# Nanobody variants against peptide deformylase

The target is peptide deformylase from the PVC group.

Target sequence: MKRAVTTYGDPVLRVKAEPVGAITGEIRGLAAEMLDVLRAANGLGLAAQQVGETCAMCIIEVKPEYDVSTRGGPRENPDVTMPMFMINPSIHEATGSVVREEGCLSFPEIFVPITRAEEITVTYRDLDGSNRNVRARGLLARAIQHEVDHLNGVLLVDRMPVVKRISLAGRLKRLRKETAARAKSG

Starting nanobody (both chains are numbered sequentially, with no antibody scheme): EVQLVESGGGLVQPGGSLRLSCAASGFSLGGSYLIHWVRRAPGKGEELVARIYAKYGDTYYADSVKGRFTISADISKNTAYLQMNSLRVEDTAVYYCARLDETFRHMIDPELGEHWGQGTLVTVSS

Modelled complex:
């Protein structure tokens, strides 16, 4: 079953996620739905709020060919397999600083420079219940930080430079109106 | 077929200027696409130099070139440009025009991300 991705203006995007306790069949079912949504949108990551749920779960799928600093170069994170199902993720030991442009399925056609740590350590529970501890860098590190932001109700508009937010004000207002219109017709 | 063809590279003295062109075919620059200029210096990885989303006129510049380089697009000619002023020796690199998807997570357009030109060499030396 494929759900629609929630867009800027939907209140669910501002809800801080609740920790997941038991990994139930319902949680596994949601994970499968989220993966289908992510792949249909050709995205790199998706948080539960983006499908209207408020549990602390996100999915990352950074294909190996994108996990590089140069085209055709060695992987930045060779020991990490995709997709990553991250339940109750927590970021630690963030180091370095890099500015790269990011987009988000919840902000169609908006791309803005975002400052992220270059490397992070993330701890989380996998769908099989195992505790994981991963040191990530590069695109993977930026993707994880982006999705963990969603779980905390933090959006691109909160991270983008003030100058960009001002220049995008009209487009952001229109997006909020479109989001509200969809909610009323449904 | 999506194609990007760079031109305008060459040898220039420090402080000089060059204008690079990226002629696009197989898609419209006025659509929902981002065009990047990426450079690779000898012995170094790739560096995003500048980006334009021509539909809205949105631009981005790396700190290393901000104030010196200007990216633009002429949708009627389906061509993007990189105006490079006040060139320095460290700007020496092969410059690529690309439609890249690694900087556009959660994109809904599956055509973004795998189209690169062949590159044009810029050499800045005395």
């Amino acid at each position: 079953m494929k759900r629609a991705v929630t867009t800027y203006g939907d209140p669910v995007l501002r809800v801080k996620a609740e920790p997941v306790g038991a990994i139930t069949g319902e949680i596994r079912g949601l994970a499968a739905e989220m993966l289908d949504v992510l792949r249909a949108a050709n995205g790199l990551g998706l948080a539960a709020q983006q499908v209207g749920e408020t549990c602390a779960m996100c999915i990352i799928e950074v294909k190996p060919e994108y996990d590089v600093s140069t085209r055709g170069g060695p992987r930045e994170n060779p020991d990490v397999t995709m997709p990553m199902f991250m339940i109750n993720p927590s970021i630690h030991e963030a180091t370095g600083s890099v500015v790269r442009e990011e987009g988000c399925l919840s902000f169609p056609e908006i791309f803005v420079p975002i400052t992220r740590a270059e490397e992070i350590t993330v701890t989380y529970r996998d769908l099989d219940g195992s505790n994981r501890n991963v040191r990530a860098r590069g695109l993977l590190a930026r993707a994880i930080q982006h999705e963990v932001d969603h779980l905390n109700g933090v959006l691109l508009v909160d991270r983008m430079p003030v100058v960009k937010r001002i220049s995008l004000a009209g487009r952001l207002k229109r997006l909020r109106k479109e989001t509200a219109a969809r909610a009323k017709s449904g | 077929e999506v194609q990007l063809v760079e031109s305008g590279g060459g040898l220039v003295q420090p402080g000089g200027s060059l204008r690079l062109s990226c002629a696009a075919s197989g898609f419209s620059l006025g659509g929902s696409y981002l065009i990047h200029w990426v450079r690779r210096a000898p012995g170094k990885g790739e560096e995003l130099v500048a980006r334009i989303y021509a539909k809205y006129g949105d631009t981005y510049y790396a700190d290393s070139v901000k104030g010196r380089f200007t990216i633009s697009a002429d949708i009627s000619k389906n061509t993007a440009y990189l105006q490079m002023n006040s060139l320095r020796v460290e700007d020496t690199a092969v410059y690529y025009c690309a439609r890249l998807d690694e900087t556009f997570r959660h994109m809904i357009d599956p055509e973004l991300g795998e189209h690169w030109g062949q590159g044009t060499l810029v050499t800045v030396s005395s």

All structures and binding effects described here are computed predictions, not measurements.

## 1. M107E

M107E replaces Met107 in the binder's CDR3, a residue with no consistent target contact in the starting design. It would seem that the edit leaves predicted affinity much lower. The variant cannot be placed reliably on the target, so contacts do not explain the loss. The starting design remains the parent.

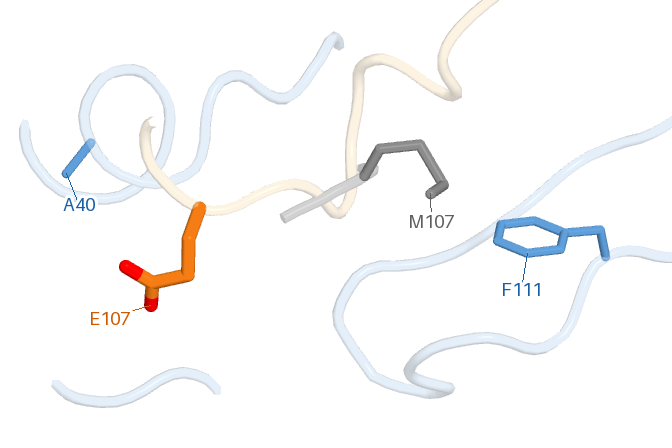
M107E laid onto the parent's pose, with the old side chain in gray, the new one in orange, and target Ala40 and Phe111 in blue. Throughout, dashed lines are the polar contacts of just the one model drawn; the discussion ignores those that don't recur across predictions.

## 2. L34F

L34F enlarges CDR1 Leu34, which rests against Phe111 in a target loop. In predicted binding, the parent holds a large advantage over the variant. No dependable binding mode emerges, possibly because the space beside target Phe111 is too tight for a rigid ring.

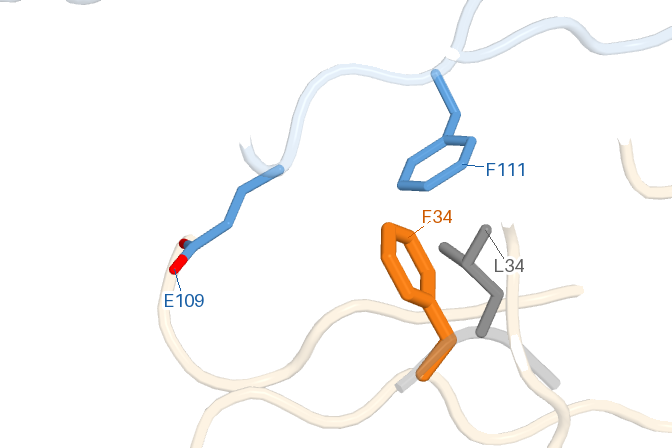
L34F with target Glu109 and Phe111.

## 3. Y53N

Y53N alters CDR2 Tyr53, whose ring lies against target Glu109 and Phe111. The edit seems to diminish modelled affinity sharply. The variant's position is uncertain, but a small, polar asparagine probably cannot cover this loop as the aromatic ring does.

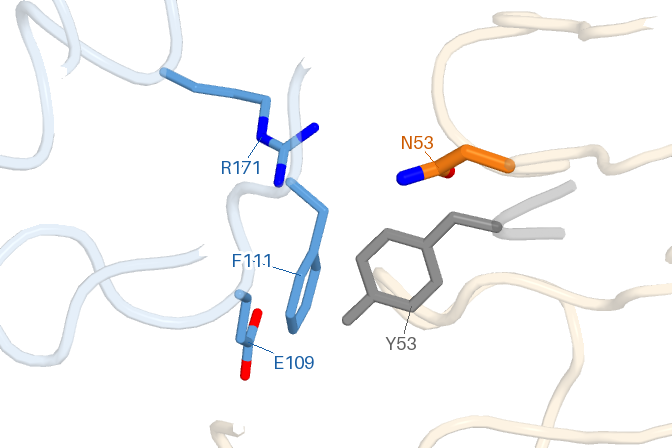
Y53N with target Glu109, Phe111 and Arg171.

## 4. H106D

H106D replaces CDR3 His106, which touches His146 and hydrogen-bonds to Glu147 in a target helix. The mutant's computed binding is greatly diminished. Its contacts cannot be assigned with confidence. In this parent, exchanging a hydrogen-bond partner of target Glu147 for another acid may be costly.

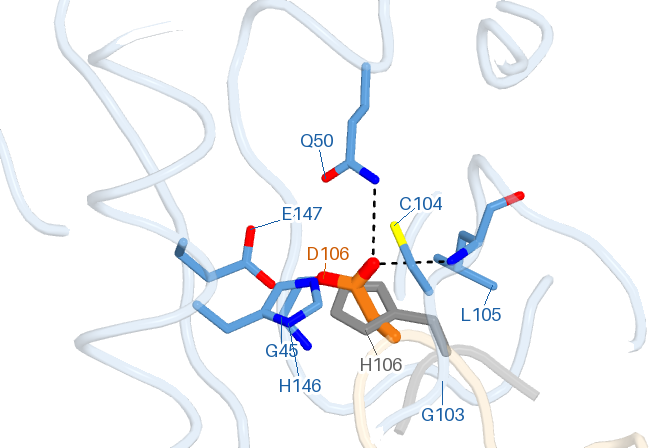
H106D with target Gly45, Cys104, His146 and Glu147.

## 5. I108P

I108P puts proline in place of CDR3 Ile108, which has no stable partner on the target. The predicted effect on affinity is beneficial. Pro108 sits against target Glu101, Glu102 and Phe111, and binder His106 gains a hydrogen bond to target His146. Proline restricts the backbone and may hold CDR3 in a shape that fits this surface. The design becomes the parent.

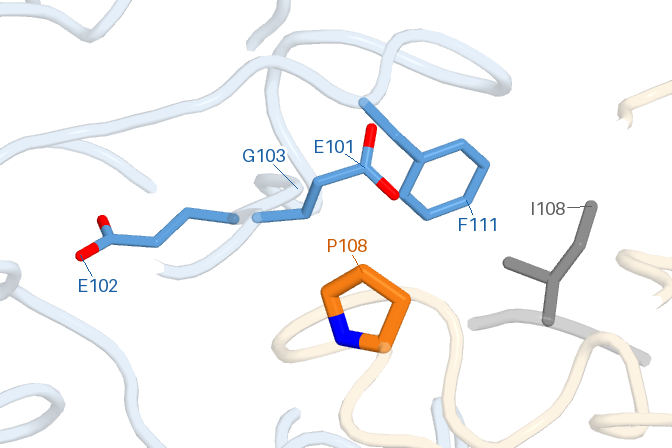
I108P with target Glu101, Glu102 and Phe111, the old binder laid onto the new pose.

## 6. Y53R/D58P/T59Q

Y53R/D58P/T59Q changes three CDR2 residues. Tyr53 hydrogen-bonds to target Glu109 and covers target Phe111, Asp58 forms a salt bridge with target Arg171, and Thr59 grazes target Lys164. Incorporating these edits is expected to reduce affinity severely. No reliable complex results. Loss of the ring or backbone strain from proline could be responsible, but the effects cannot be separated.

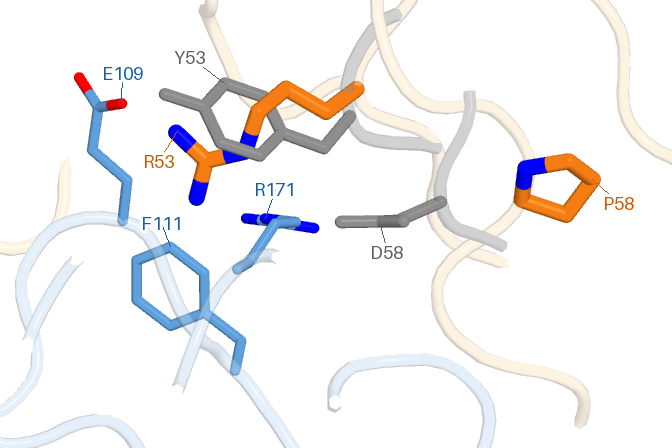
Y53R and D58P laid onto the parent's pose, with target Glu109, Phe111 and Arg171.

## 7. E102A

E102A shortens the binder's Glu102, a CDR3 residue without a persistent target contact. It would seem that the edit leaves predicted affinity much higher. Ala102 packs against target Phe111, and framework Glu46 gains a backbone hydrogen bond to target Thr70. Binder Phe104 loses contact with target Tyr66, and binder His106 gives up hydrogen bonds to target Gly45 and His146. A small nonpolar group probably suits the Phe111 ring better than a carboxylate, which is costly to bury. This design is the new parent.

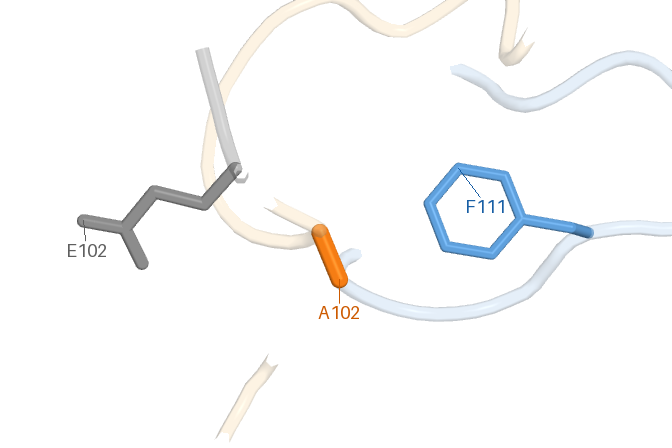
E102A with target Phe111.

## 8. R105G/H106R/M107I

R105G/H106R/M107I rewrites the middle of CDR3. Arg105 only brushes the target, while His106 touches target Leu105 and shares a backbone hydrogen bond with target Gly103. Met107 now lies among target Leu44, Glu102, Leu139 and His146. Computed binding strongly favors the parent over the variant.

Gly105 bonds to the backbone of target Ala41, Arg106 turns to target Asn42 and Tyr66, and Ile107 misses target His146. Binder Tyr53 also loses target Phe111. A displaced loop is a plausible cause, though no single edit can be blamed.

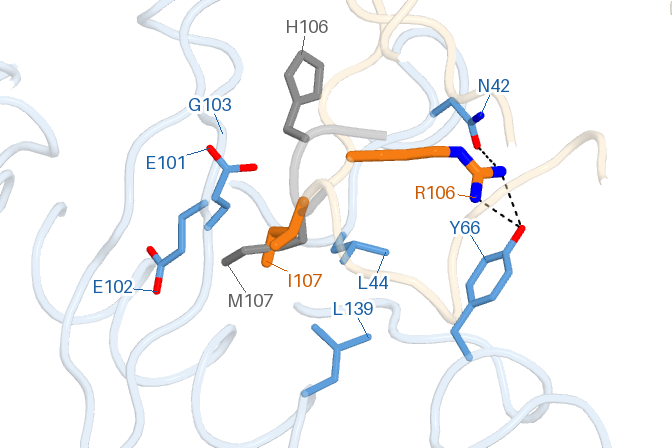
H106R and M107I with target Asn42, Leu44, Tyr66 and Leu139.

## 9. H106D

H106D is now made in the I108P/E102A parent, where His106 contacts target Gly103 and Leu105. The edit seems to diminish predicted affinity greatly. Asp106 hydrogen-bonds to the backbone of target Leu44 and Gly45 but lies near target Glu147, and binder Glu111 loses its salt bridge with target Arg100. In this setting, the new bonds apparently fail to offset charge repulsion and the lost contacts.

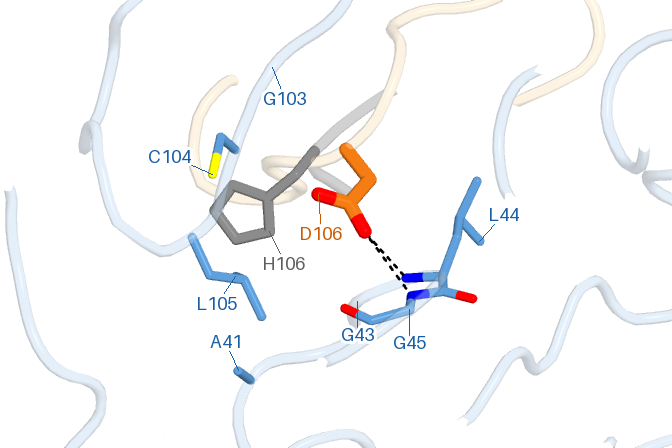
H106D with target Leu44, Gly45, Gly103 and Leu105.

## 10. T103Y

T103Y enlarges CDR3 Thr103, which makes only glancing contact with target Glu109. The mutant's modelled binding is much weaker. Tyr103 does pack against Glu109, so the contacts leave the loss unexplained.

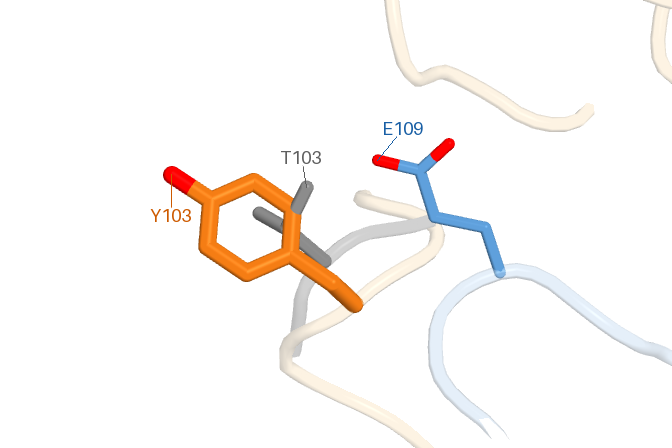
T103Y with target Glu109.

## 11. L34M

L34M places a flexible, unbranched side chain where CDR1 Leu34 meets target Phe111. The expected effect on affinity is detrimental. Met34 keeps that contact, while binder Met107 reaches target Arg142 and binder Glu111 reaches target Val68 and Ser69. As phenylalanine also fares poorly here, the shape of leucine may matter more than hydrophobicity alone.

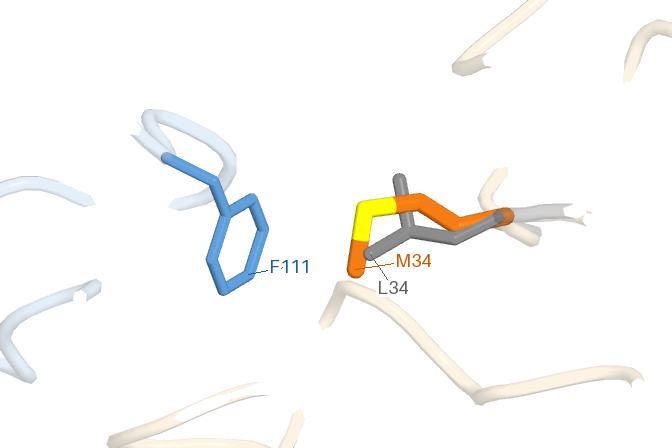
L34M with target Phe111.

## 12. S32K/D58I/E111T

S32K/D58I/E111T spans all three CDRs. Ser32 skims target Glu109, Asp58 pairs with target Arg171, and Glu111 touches target Thr70 and pairs with target Arg100. Incorporating the edits is predicted to reduce affinity steeply. The variant has no well-defined placement. Removing two salt bridges may contribute, but the cause is unresolved.

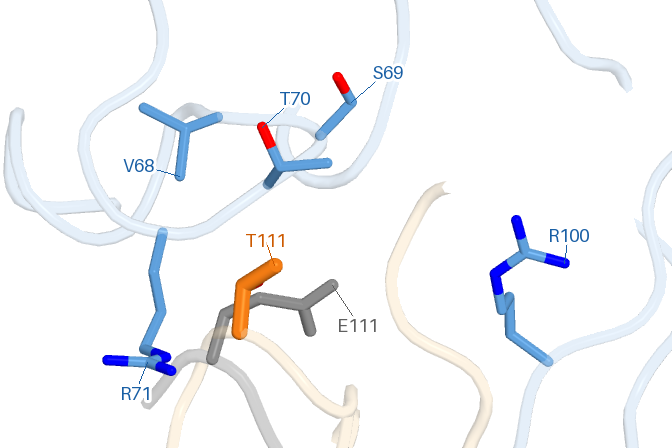
E111T with target Thr70, Arg71 and Arg100.

## 13. R105S/P108D/D109L

R105S/P108D/D109L alters CDR3, where Arg105 contacts the target lightly, Pro108 rests on target Glu101, Glu102 and Phe111, and Asp109 forms salt bridges with target Arg100 and Arg142. It would seem that these edits leave computed affinity far lower.

Ser105 bonds to the backbone of target Leu105, but Asp108 touches only target Arg100, and Leu109 finds no lasting partner. Binder Tyr53 loses target Phe111, and contacts with target Thr70 also lapse. Losing both the proline packing and the salt bridges probably outweighs the new bond.

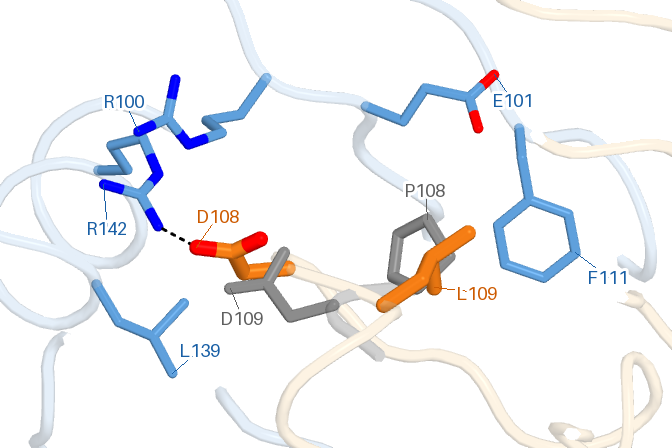
P108D and D109L with target Arg100, Glu101, Phe111 and Arg142, the old binder laid onto the new pose.

## 14. Y56F

Y56F removes the hydroxyl from CDR2 Tyr56, which lies against target Glu109 and Arg171. In predicted binding, variant and parent roughly tie. Phe56 keeps both contacts, suggesting that the ring is what matters here. The edit is not carried forward.

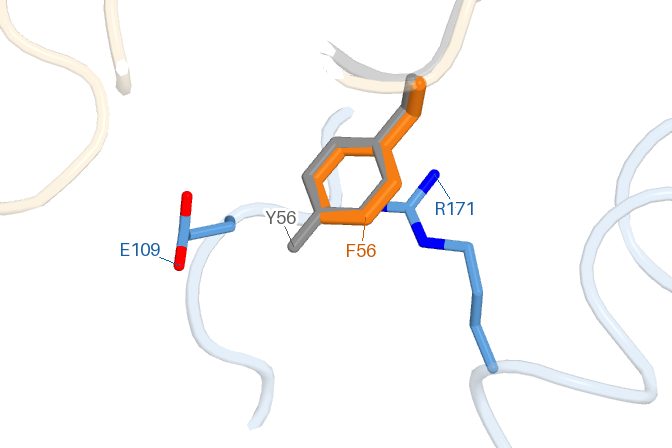
Y56F with target Glu109 and Arg171.

## 15. G57D/H106D/E111V

G57D/H106D/E111V combines CDR2 and CDR3 edits. Gly57 has no regular target contact, His106 engages target Gly103 and Leu105, and Glu111 engages target Thr70 and Arg100. The combination seems to enhance predicted affinity and is carried forward.

Asp106 bonds to the backbone of target Leu44 and Gly45, as in design 9, but now keeps its hold on target Gly103 and Leu105 and also touches target Gly43 and Cys104. It remains near target Glu147. Val111 packs against target Arg71, Asp57 has no stable partner, and binder Asp58 switches its salt bridge from target Arg171 to Lys164.

H106D alone is strongly unfavorable in the same parent, so one or both companion edits reverse the outcome, perhaps by letting CDR3 seat more closely. Their separate contributions are unknown.

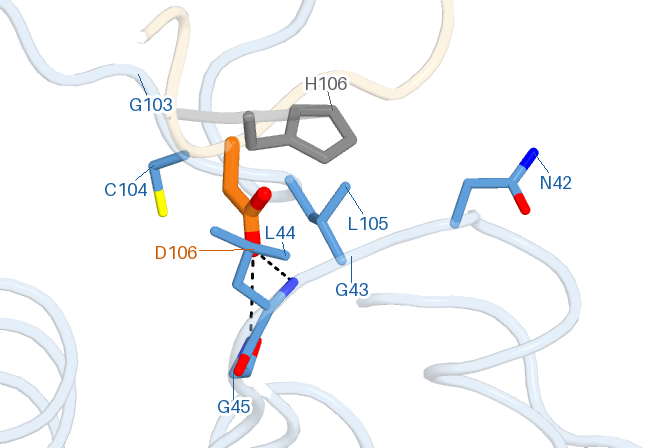
H106D with target Gly43, Leu44, Gly45, Gly103, Cys104 and Leu105.

## The top-ranked design and what the target favors

Design 15 ranks highest. It carries G57D/E102A/H106D/I108P/E111V and is predicted to bind far better than the starting design, with a confidently modelled interface.

Final sequence: EVQLVESGGGLVQPGGSLRLSCAASGFSLGGSYLIHWVRRAPGKGEELVARIYAKYDDTYYADSVKGRFTISADISKNTAYLQMNSLRVEDTAVYYCARLDATFRDMPDPVLGEHWGQGTLVTVSS

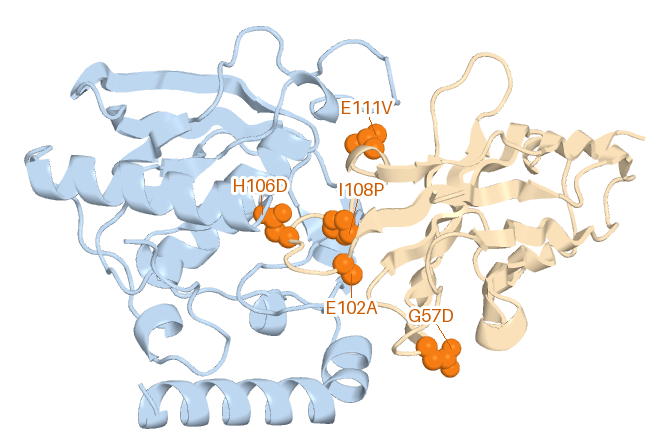
The final complex, with the target in pale blue, the binder in pale orange and side chains that differ from the start as orange spheres.

The predictions favor a closely fitted, largely nonpolar surface around target Phe111, supplied by binder Leu34, Tyr53, Ala102 and Pro108. Single edits support each choice: leucine at 34, an aromatic ring at 53, a small uncharged residue at 102 and proline at 108. Nearby, binder Ser32, Tyr53 and Lys55 make polar contacts with target Glu109, and either tyrosine or phenylalanine serves at 56.

In the favored model, binder Met107 extends a long hydrophobic side chain toward target Leu44, Leu139, Ala143 and His146. Binder Glu46, Arg51, Asp58 and Asp109 complement the charges of target Arg71, Glu101, Lys164 and Arg142, respectively, although no single edit tests these pairs. Aspartate at binder position 106 engages the target backbone but is favored only in the design that also has Asp57 and Val111.

The predictions disfavor phenylalanine or methionine at binder position 34, asparagine at 53, tyrosine at 103 and glutamate at 107, as well as the combined edits that remove Asp58, Met107 or Pro108 and Asp109. Added contacts do not guarantee higher predicted affinity, and an edit that is unfavorable alone can still belong to a favorable combination.